The target was the fourth winged-helix domain of bacterial SelB, the elongation factor that delivers selenocysteine to the ribosome. The site combined a helical surface with neighbouring loops, a short strand and the N-terminus.

Target sequence: MQVPSPDELINTLKLDRNTARKIIQLMVKENALVKISDDMLIHRATVDKLIADVKALKSKNPKMGVGEFKDLTGVSRKFAIPLLEYLDRQRVTRRVGDERMIL

Starting antibody Fv: VH: QVQLQQSGAELAKPGASVNLSCKASGYTFTSYTMHWVKQRPGQGLEWIGYIKPKFGVASYNQQFKDKATLTADKSSSTAYMQLSRLTYEDSSVYYCARPLQPMIGVPTPLDVWGTGTTVTVSS VL: DVLMTQIPLSLPVSLGDQASISCRSSQNLIDMFGNNALEWYLQKPGQSPKLLIYKGSNRASGVPDRFSGSGSGTDFTLKISRVEAEDLGVYYCFQGFALPFTFGSGTKLEIK

Modelled complex:
Amino acid sequence: MQVPSPDELINTLKLDRNTARKIIQLMVKENALVKISDDMLIHRATVDKLIADVKALKSKNPKMGVGEFKDLTGVSRKFAIPLLEYLDRQRVTRRVGDERMIL
Amino acid sequence: QVQLQQSGAELAKPGASVNLSCKASGYTFTSYTMHWVKQRPGQGLEWIGYIKPKFGVASYNQQFKDKATLTADKSSSTAYMQLSRLTYEDSSVYYCARPLQPMIGVPTPLDVWGTGTTVTVSS
Amino acid sequence: DVLMTQIPLSLPVSLGDQASISCRSSQNLIDMFGNNALEWYLQKPGQSPKLLIYKGSNRASGVPDRFSGSGSGTDFTLKISRVEAEDLGVYYCFQGFALPFTFGSGTKLEIK
């Protein structure tokens, strides 16, 4: 799974940049887009699917490495760490060394 | 050739449980999600959930979370759905379906379908 | 849950007619790459469903070019340019964007 940059998202709206930025800011405010990092916005529906899969893994194996996260969710390597850090902030996971504990 | 072979028809009494199977062939079972879909007689399709066999991870439509349990046996390339506490409303055809793409994020579209298993709940 | 509304519920046709089926979603189905998470399935009498269209407009392998999907966001259309006997059955739209995934109620394509 690849994630477009904020500039790529702006370009897909086919609007002037100021109007596009305001629409994106509104979507984040309304929780239709989730700000994963300064450079990374993802639809709430996509984040929900990722979280559902991670939470369902807990009963099978509560420890998850970055490789397992990528295999489970289908995210590309570039986006795996920012997404795991987001999951840490959301208390879905907690970092333990090189792995995450699913909470 | 990719195939999903579903188990034969089930006749059960109210309150019982049944275990439906879906045997995959012609592809690497652990590389793909498996979905389950319900169809009541003469009615439309309802998505039940999916399982990711590599991890044994399942996700359910909330309507089915207390009705269906999804499992997979990697050694036999077989997905299972157990339906518990059967009622007359569980009488349906149940399909397994594999998505077009390997297990990469979103698990659709549903490319290969099994032939369906008819479950009849009768006194 | 995303509600998928199909119109019409029943579509009587003569062989050779053009047919058009509408599907509306209660949510926008465009993902972050600009793809529509909308599919069309055909279920012929006594058979399992078969994928016809994915991403709103892409024909699945082996699907004749008389089938076309169009639309974007919330409004989608399936067209059959010249209906043949093997096209009869129930057509379902489906969204694979938001959990839980949902089907439309179906459109039965049948002979007048």

Nothing was tested experimentally; all structures and effects on binding were computed. Residues are numbered sequentially along each chain. Antibody residues are marked heavy or light, and unmarked residues belong to the target. The starting Fv served as the first lead.

## Design 1

Light F101Y did essentially nothing to predicted binding, and the edit was not kept. This CDR-L3 phenylalanine had rested against K49, whereas tyrosine, with its added hydroxyl, formed a hydrogen bond to it. Heavy I104 also lost its packing against G74, so gains and losses may have cancelled.

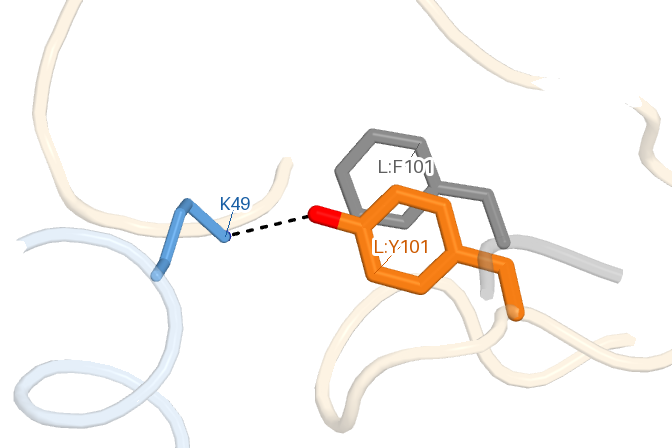
Light F101Y beside K49, with the old side chain gray, the new one orange and target residues blue. The close-ups each come from a single predicted structure, whose polar contacts are dashed; the text counts only contacts that most of the models share.

## Design 2

For heavy G56W/G105Q, the predicted outcome was a loss of affinity, and the lead stood. Heavy G56 in CDR-H2 had grazed K60, while heavy G105 in CDR-H3 had shared a backbone hydrogen bond with T73. The variant could not be placed reliably. Replacing glycine can crowd or stiffen a loop, but neither edit could be singled out.

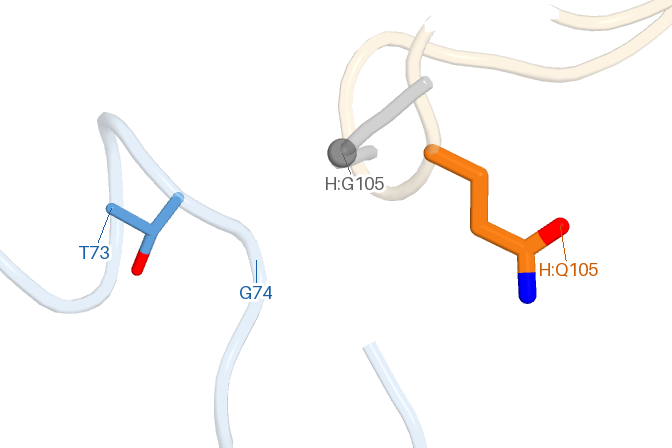
Heavy G105Q with T73 and G74.

## Design 3

Modelled binding after heavy A58I/I104L was greatly improved, and this design became the current lead. Heavy I58 only brushed A56, as alanine had. In CDR-H3, heavy L104 exchanged isoleucine's packing against G74 for glancing contact with D71 and L72. Heavy F55 gained contact with E68, and heavy K52 stopped packing against D53 but kept its salt bridge. These small shifts did not explain so large a gain.

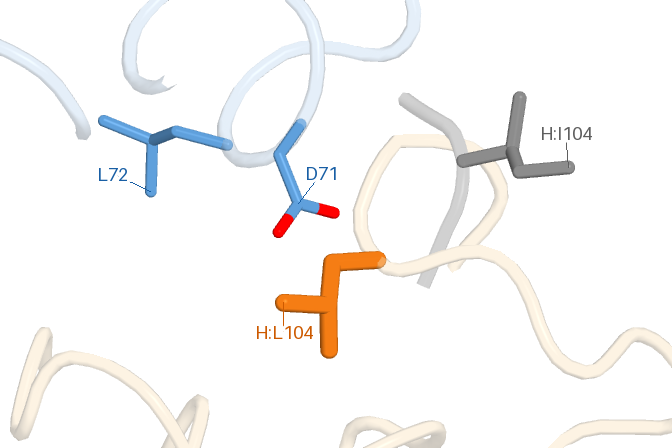
Heavy I104L near D71 and L72, with the old binder laid onto the new pose.

## Design 4

Heavy K52W was predicted to bind far more weakly than the current lead and was discarded. The CDR-H2 lysine had formed a salt bridge with D53 and a hydrogen bond to the L72 backbone. Bulky, neutral tryptophan could not supply that charge pair, and no dependable pose emerged.

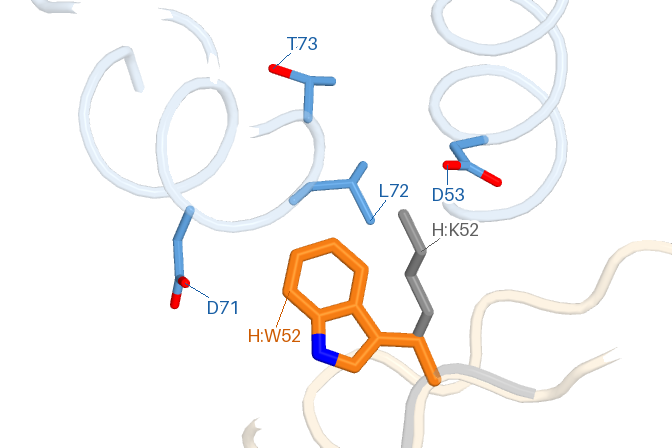
Heavy K52W laid onto the earlier pose, with D53, D71, L72 and T73.

## Design 5

What heavy K52N did to predicted binding was reduce it sharply, so lysine stayed. The pose was again uncertain. Asparagine can donate hydrogen bonds, but it is uncharged and was probably too short to link D53 with the L72 backbone.

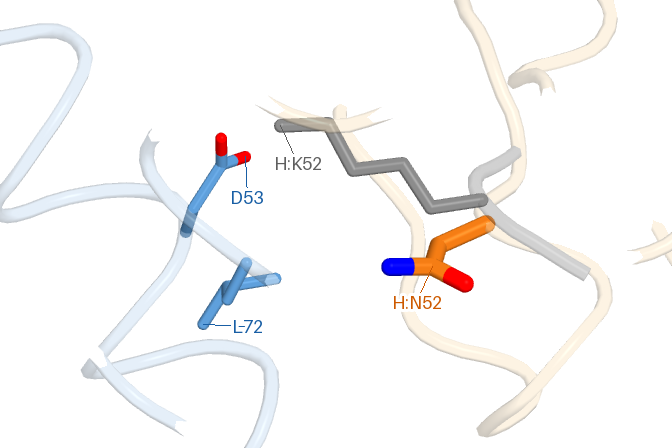
Heavy K52N laid onto the earlier pose, with D53 and L72.

## Design 6

For heavy K52R, the computed outcome was a large loss of affinity, and the lead was unchanged. Arginine preserved the charge yet gave no reliable pose. Together, the three substitutions suggested that the space beside D53 required lysine's particular reach and compact charged tip.

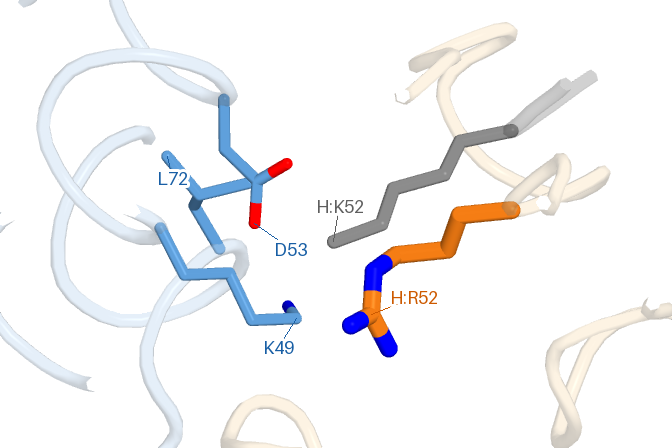
Heavy K52R with K49, D53 and L72.

## Design 7

Predicted binding after heavy Y50N/K54N/G105T was greatly reduced, and the edits were dropped. CDR-H2 lost both the hydrogen bond from heavy Y50 to D53 and the salt bridge from heavy K54 to D71. The antibody adopted a different pose, with heavy N54 skimming E30 and heavy T105 against H43. Losing partners for two acidic residues may have unseated it.

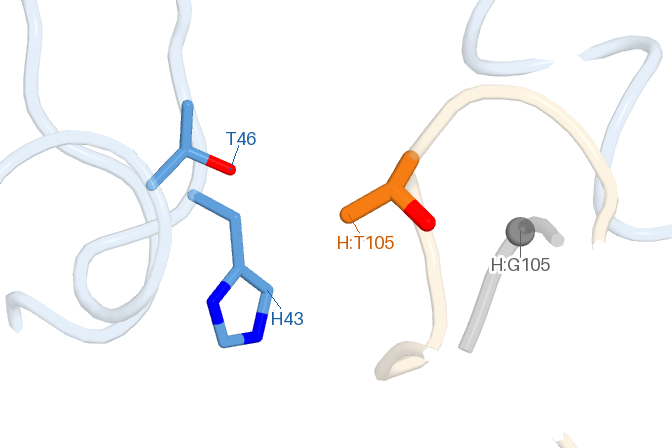
Heavy G105T near H43 and T46, with the old binder laid onto the new pose.

## Design 8

The design carrying heavy V57I and light F33L was expected to bind far more weakly than the current lead and was set aside. Heavy I57 retained valine's contacts with D53, A56, L57 and L72. In CDR-L1, light F33 had lain against Q2, V3 and P4, whereas leucine scarcely reached Q2 and P4. The missing ring was the likelier cause, although it was not tested alone.

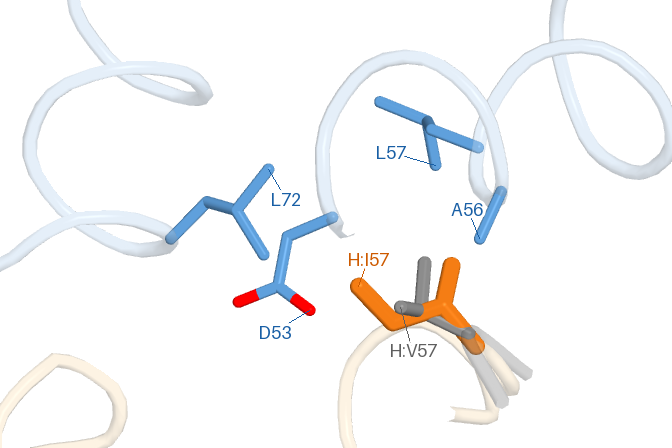
Heavy V57I among D53, A56, L57 and L72.

## Design 9

The effect of heavy G105K with light M32F was to cut predicted binding sharply, and neither was kept. Heavy K105 found no stable partner where glycine had lightly touched D71 through G74. The phenylalanine at light position 32 met L9 and L33 of the target in place of P4, I42 and H43. Heavy K54, heavy F55 and light F33 also lost packing, suggesting a disturbance across both chains.

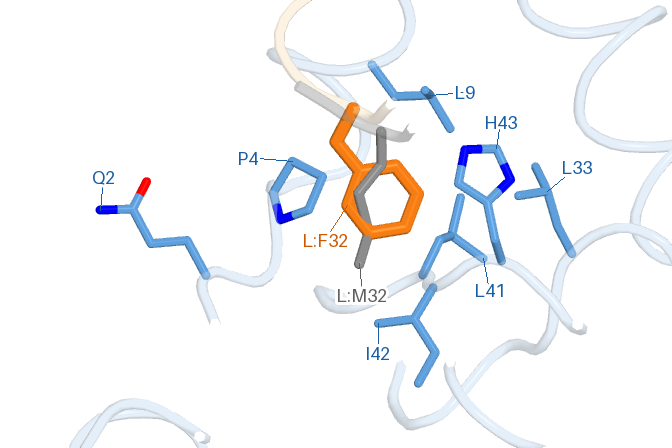
Light M32F with target residues including P4, L9, L33, I42 and H43.

## Design 10

For heavy I58K with light G96Y, the predicted outcome was lower affinity, and the lead stood. Heavy K58 placed a positive charge near K60, a plausible source of repulsion that isoleucine had lacked. Light Y96 in CDR-L3 preserved glycine's backbone hydrogen bond to K49.

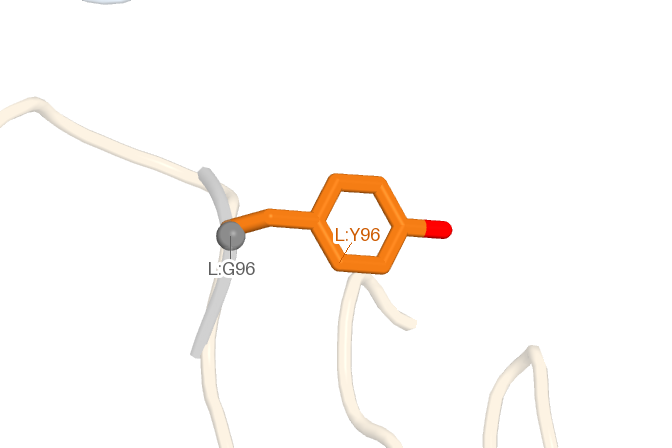
Light G96Y, with no target residue close enough to be drawn.

## Design 11

Modelled binding after heavy P99Q and light N36S/F101Y was improved, and all three edits were carried forward. Neither heavy position 99 nor light position 36 held a steady target contact before or after. Light Y101 kept phenylalanine's packing against K49 and added a hydrogen bond.

Heavy M103 now reached M1, and heavy L104 settled against T46 and L50, although CDR-H2 gave up contacts, including the heavy K52 bond to L72. Because light F101Y alone had been neutral in the starting Fv, a reshaping of CDR-H3 after removal of its proline was one possible explanation.

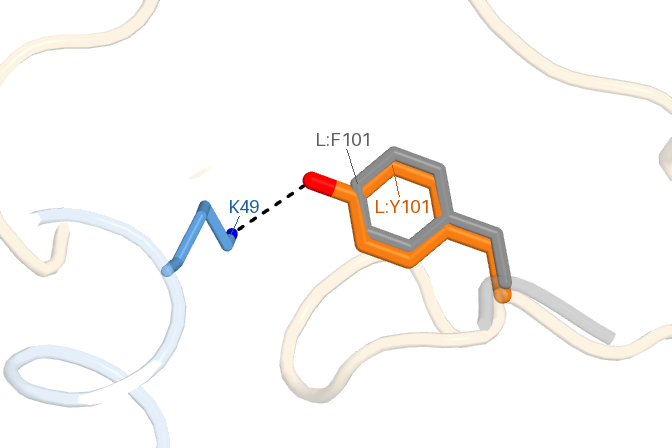
Light F101Y beside K49.

## Design 12

Heavy F55S was predicted to bind far more weakly than the current lead and was rejected. The CDR-H2 ring had covered D71 and L72, while serine made only marginal contact with L57, K60 and L72. Heavy L104 also lost L50, and light M32 lost M1. A small polar group evidently could not replace the ring's packing surface.

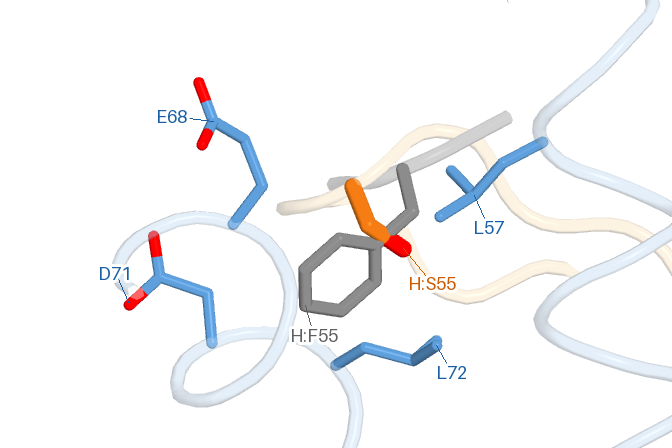
Heavy F55S with L57, E68, D71 and L72.

## Design 13

What heavy Q101N did to predicted binding was improve it, making this design the current lead. The CDR-H3 glutamine had hydrogen-bonded to the L72 backbone, whereas asparagine, one methylene shorter, made no persistent contact. The contacts did not account for the gain.

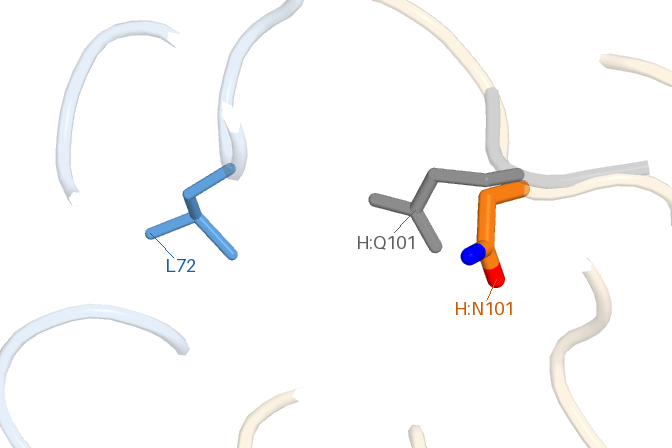
Heavy Q101N near L72.

## Design 14

For heavy L104V/V106Q with light L99M, the computed outcome was a large loss of affinity, and the lead was retained. Heavy L104 had nestled among T46, L50, T73, V75 and L83; the shorter valine kept only the packing and backbone bond with T73. Heavy Q106 lost a faint contact with M1, and light M99 still lay against K49. Poorer filling of a largely hydrophobic pocket, together with loss of the heavy K52 salt bridge to D53, probably outweighed new packing by light M32.

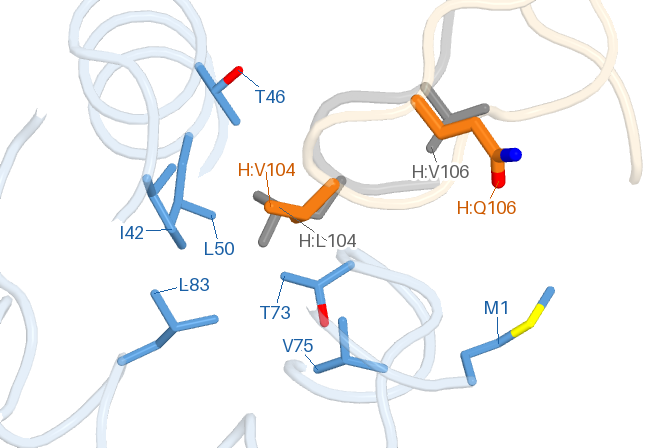
Heavy L104V/V106Q with M1, I42, T46, L50, T73, V75 and L83.

## Design 15

Predicted binding after heavy K54N and light F33W was greatly reduced, and both were dropped. Heavy N54 lost lysine's by then slight contact with D71. Light W33 kept P4 but not M1, and heavy L104 stopped packing against L50 and T73. The larger ring may have shifted the interface, although the two edits were not separated.

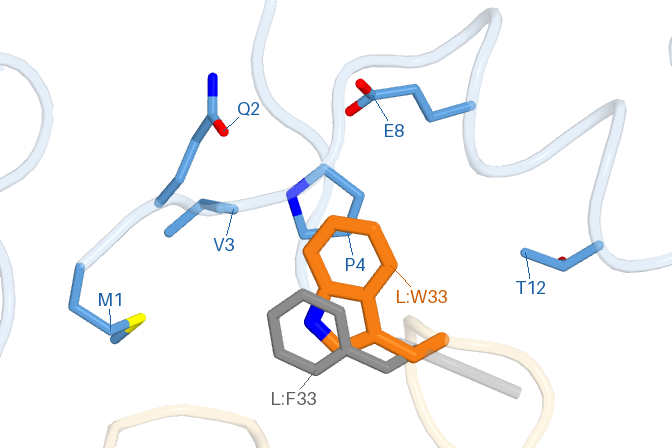
Light F33W with M1, Q2, V3, P4, E8 and T12.

## Design 16

Light M32F, evaluated alone, was predicted to bind more weakly than the current lead and was not adopted. Phenylalanine kept methionine's contacts with M1 and P4 and added V3, I42 and T46, while light G96 and light F97 gained backbone hydrogen bonds to K49. These additions left the loss unexplained; flexible methionine may simply have fitted with less strain.

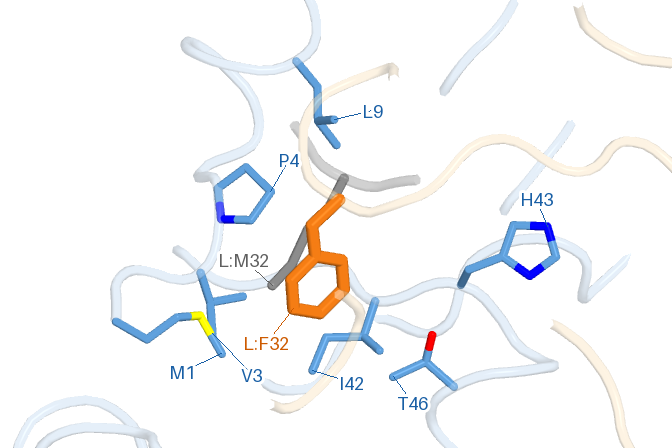
Light M32F with M1, V3, P4, L9, I42, H43 and T46.

## Design 17

The effect of heavy G105R with light I30V was a steep fall in predicted binding, and the lead stood. Neither new residue engaged the target steadily, whereas their predecessors had grazed T46 and H43, respectively. Heavy M103 moved from M1 to K49, L50 and D53, and heavy L104 lost both L50 and its backbone bond to T73. This suggested that CDR-H3 had rearranged, perhaps to accommodate arginine.

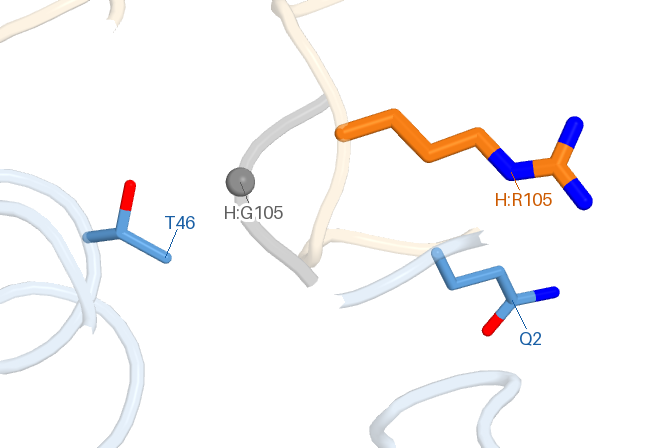
Heavy G105R near Q2 and T46.

## Final design and target preferences

Design 13 was the best overall, carrying heavy A58I/P99Q/Q101N/I104L and light N36S/F101Y. It was predicted to bind far better than the starting Fv, with a confidently modelled interface.

Final sequence: VH: QVQLQQSGAELAKPGASVNLSCKASGYTFTSYTMHWVKQRPGQGLEWIGYIKPKFGVISYNQQFKDKATLTADKSSSTAYMQLSRLTYEDSSVYYCARQLNPMLGVPTPLDVWGTGTTVTVSS VL: DVLMTQIPLSLPVSLGDQASISCRSSQNLIDMFGNSALEWYLQKPGQSPKLLIYKGSNRASGVPDRFSGSGSGTDFTLKISRVEAEDLGVYYCFQGFALPYTFGSGTKLEIK

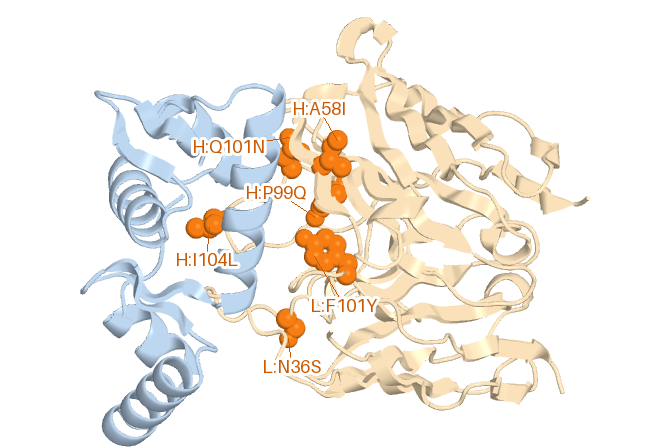
The whole final complex, with the target pale blue, the binder pale orange and side chains that differ from the start as orange spheres.

The predictions favored a polar anchor surrounded by closely fitted hydrophobic residues. The anchor was D53, held by lysine at heavy 52 and tyrosine at heavy 50. Phenylalanine at heavy 55 covered D71 and L72, valine at heavy 57 met D53 and L57, and leucine at heavy 104 filled the pocket around L50, V75 and L83. Heavy M103, light M32 and light F33 lay against the N-terminus, while light F97 and light L99 supplied nonpolar surfaces for H43, A45 and K49.

The predictions argued against replacing heavy K52, even with arginine, exchanging heavy F55 for a small polar residue, or placing phenylalanine at light 32. With less certainty, because the edits came in combinations, they also disfavored shortening heavy L104, resizing light F33, putting asparagine at heavy 50 or 54, bringing a positive charge near K60, or adding a side chain to heavy G105.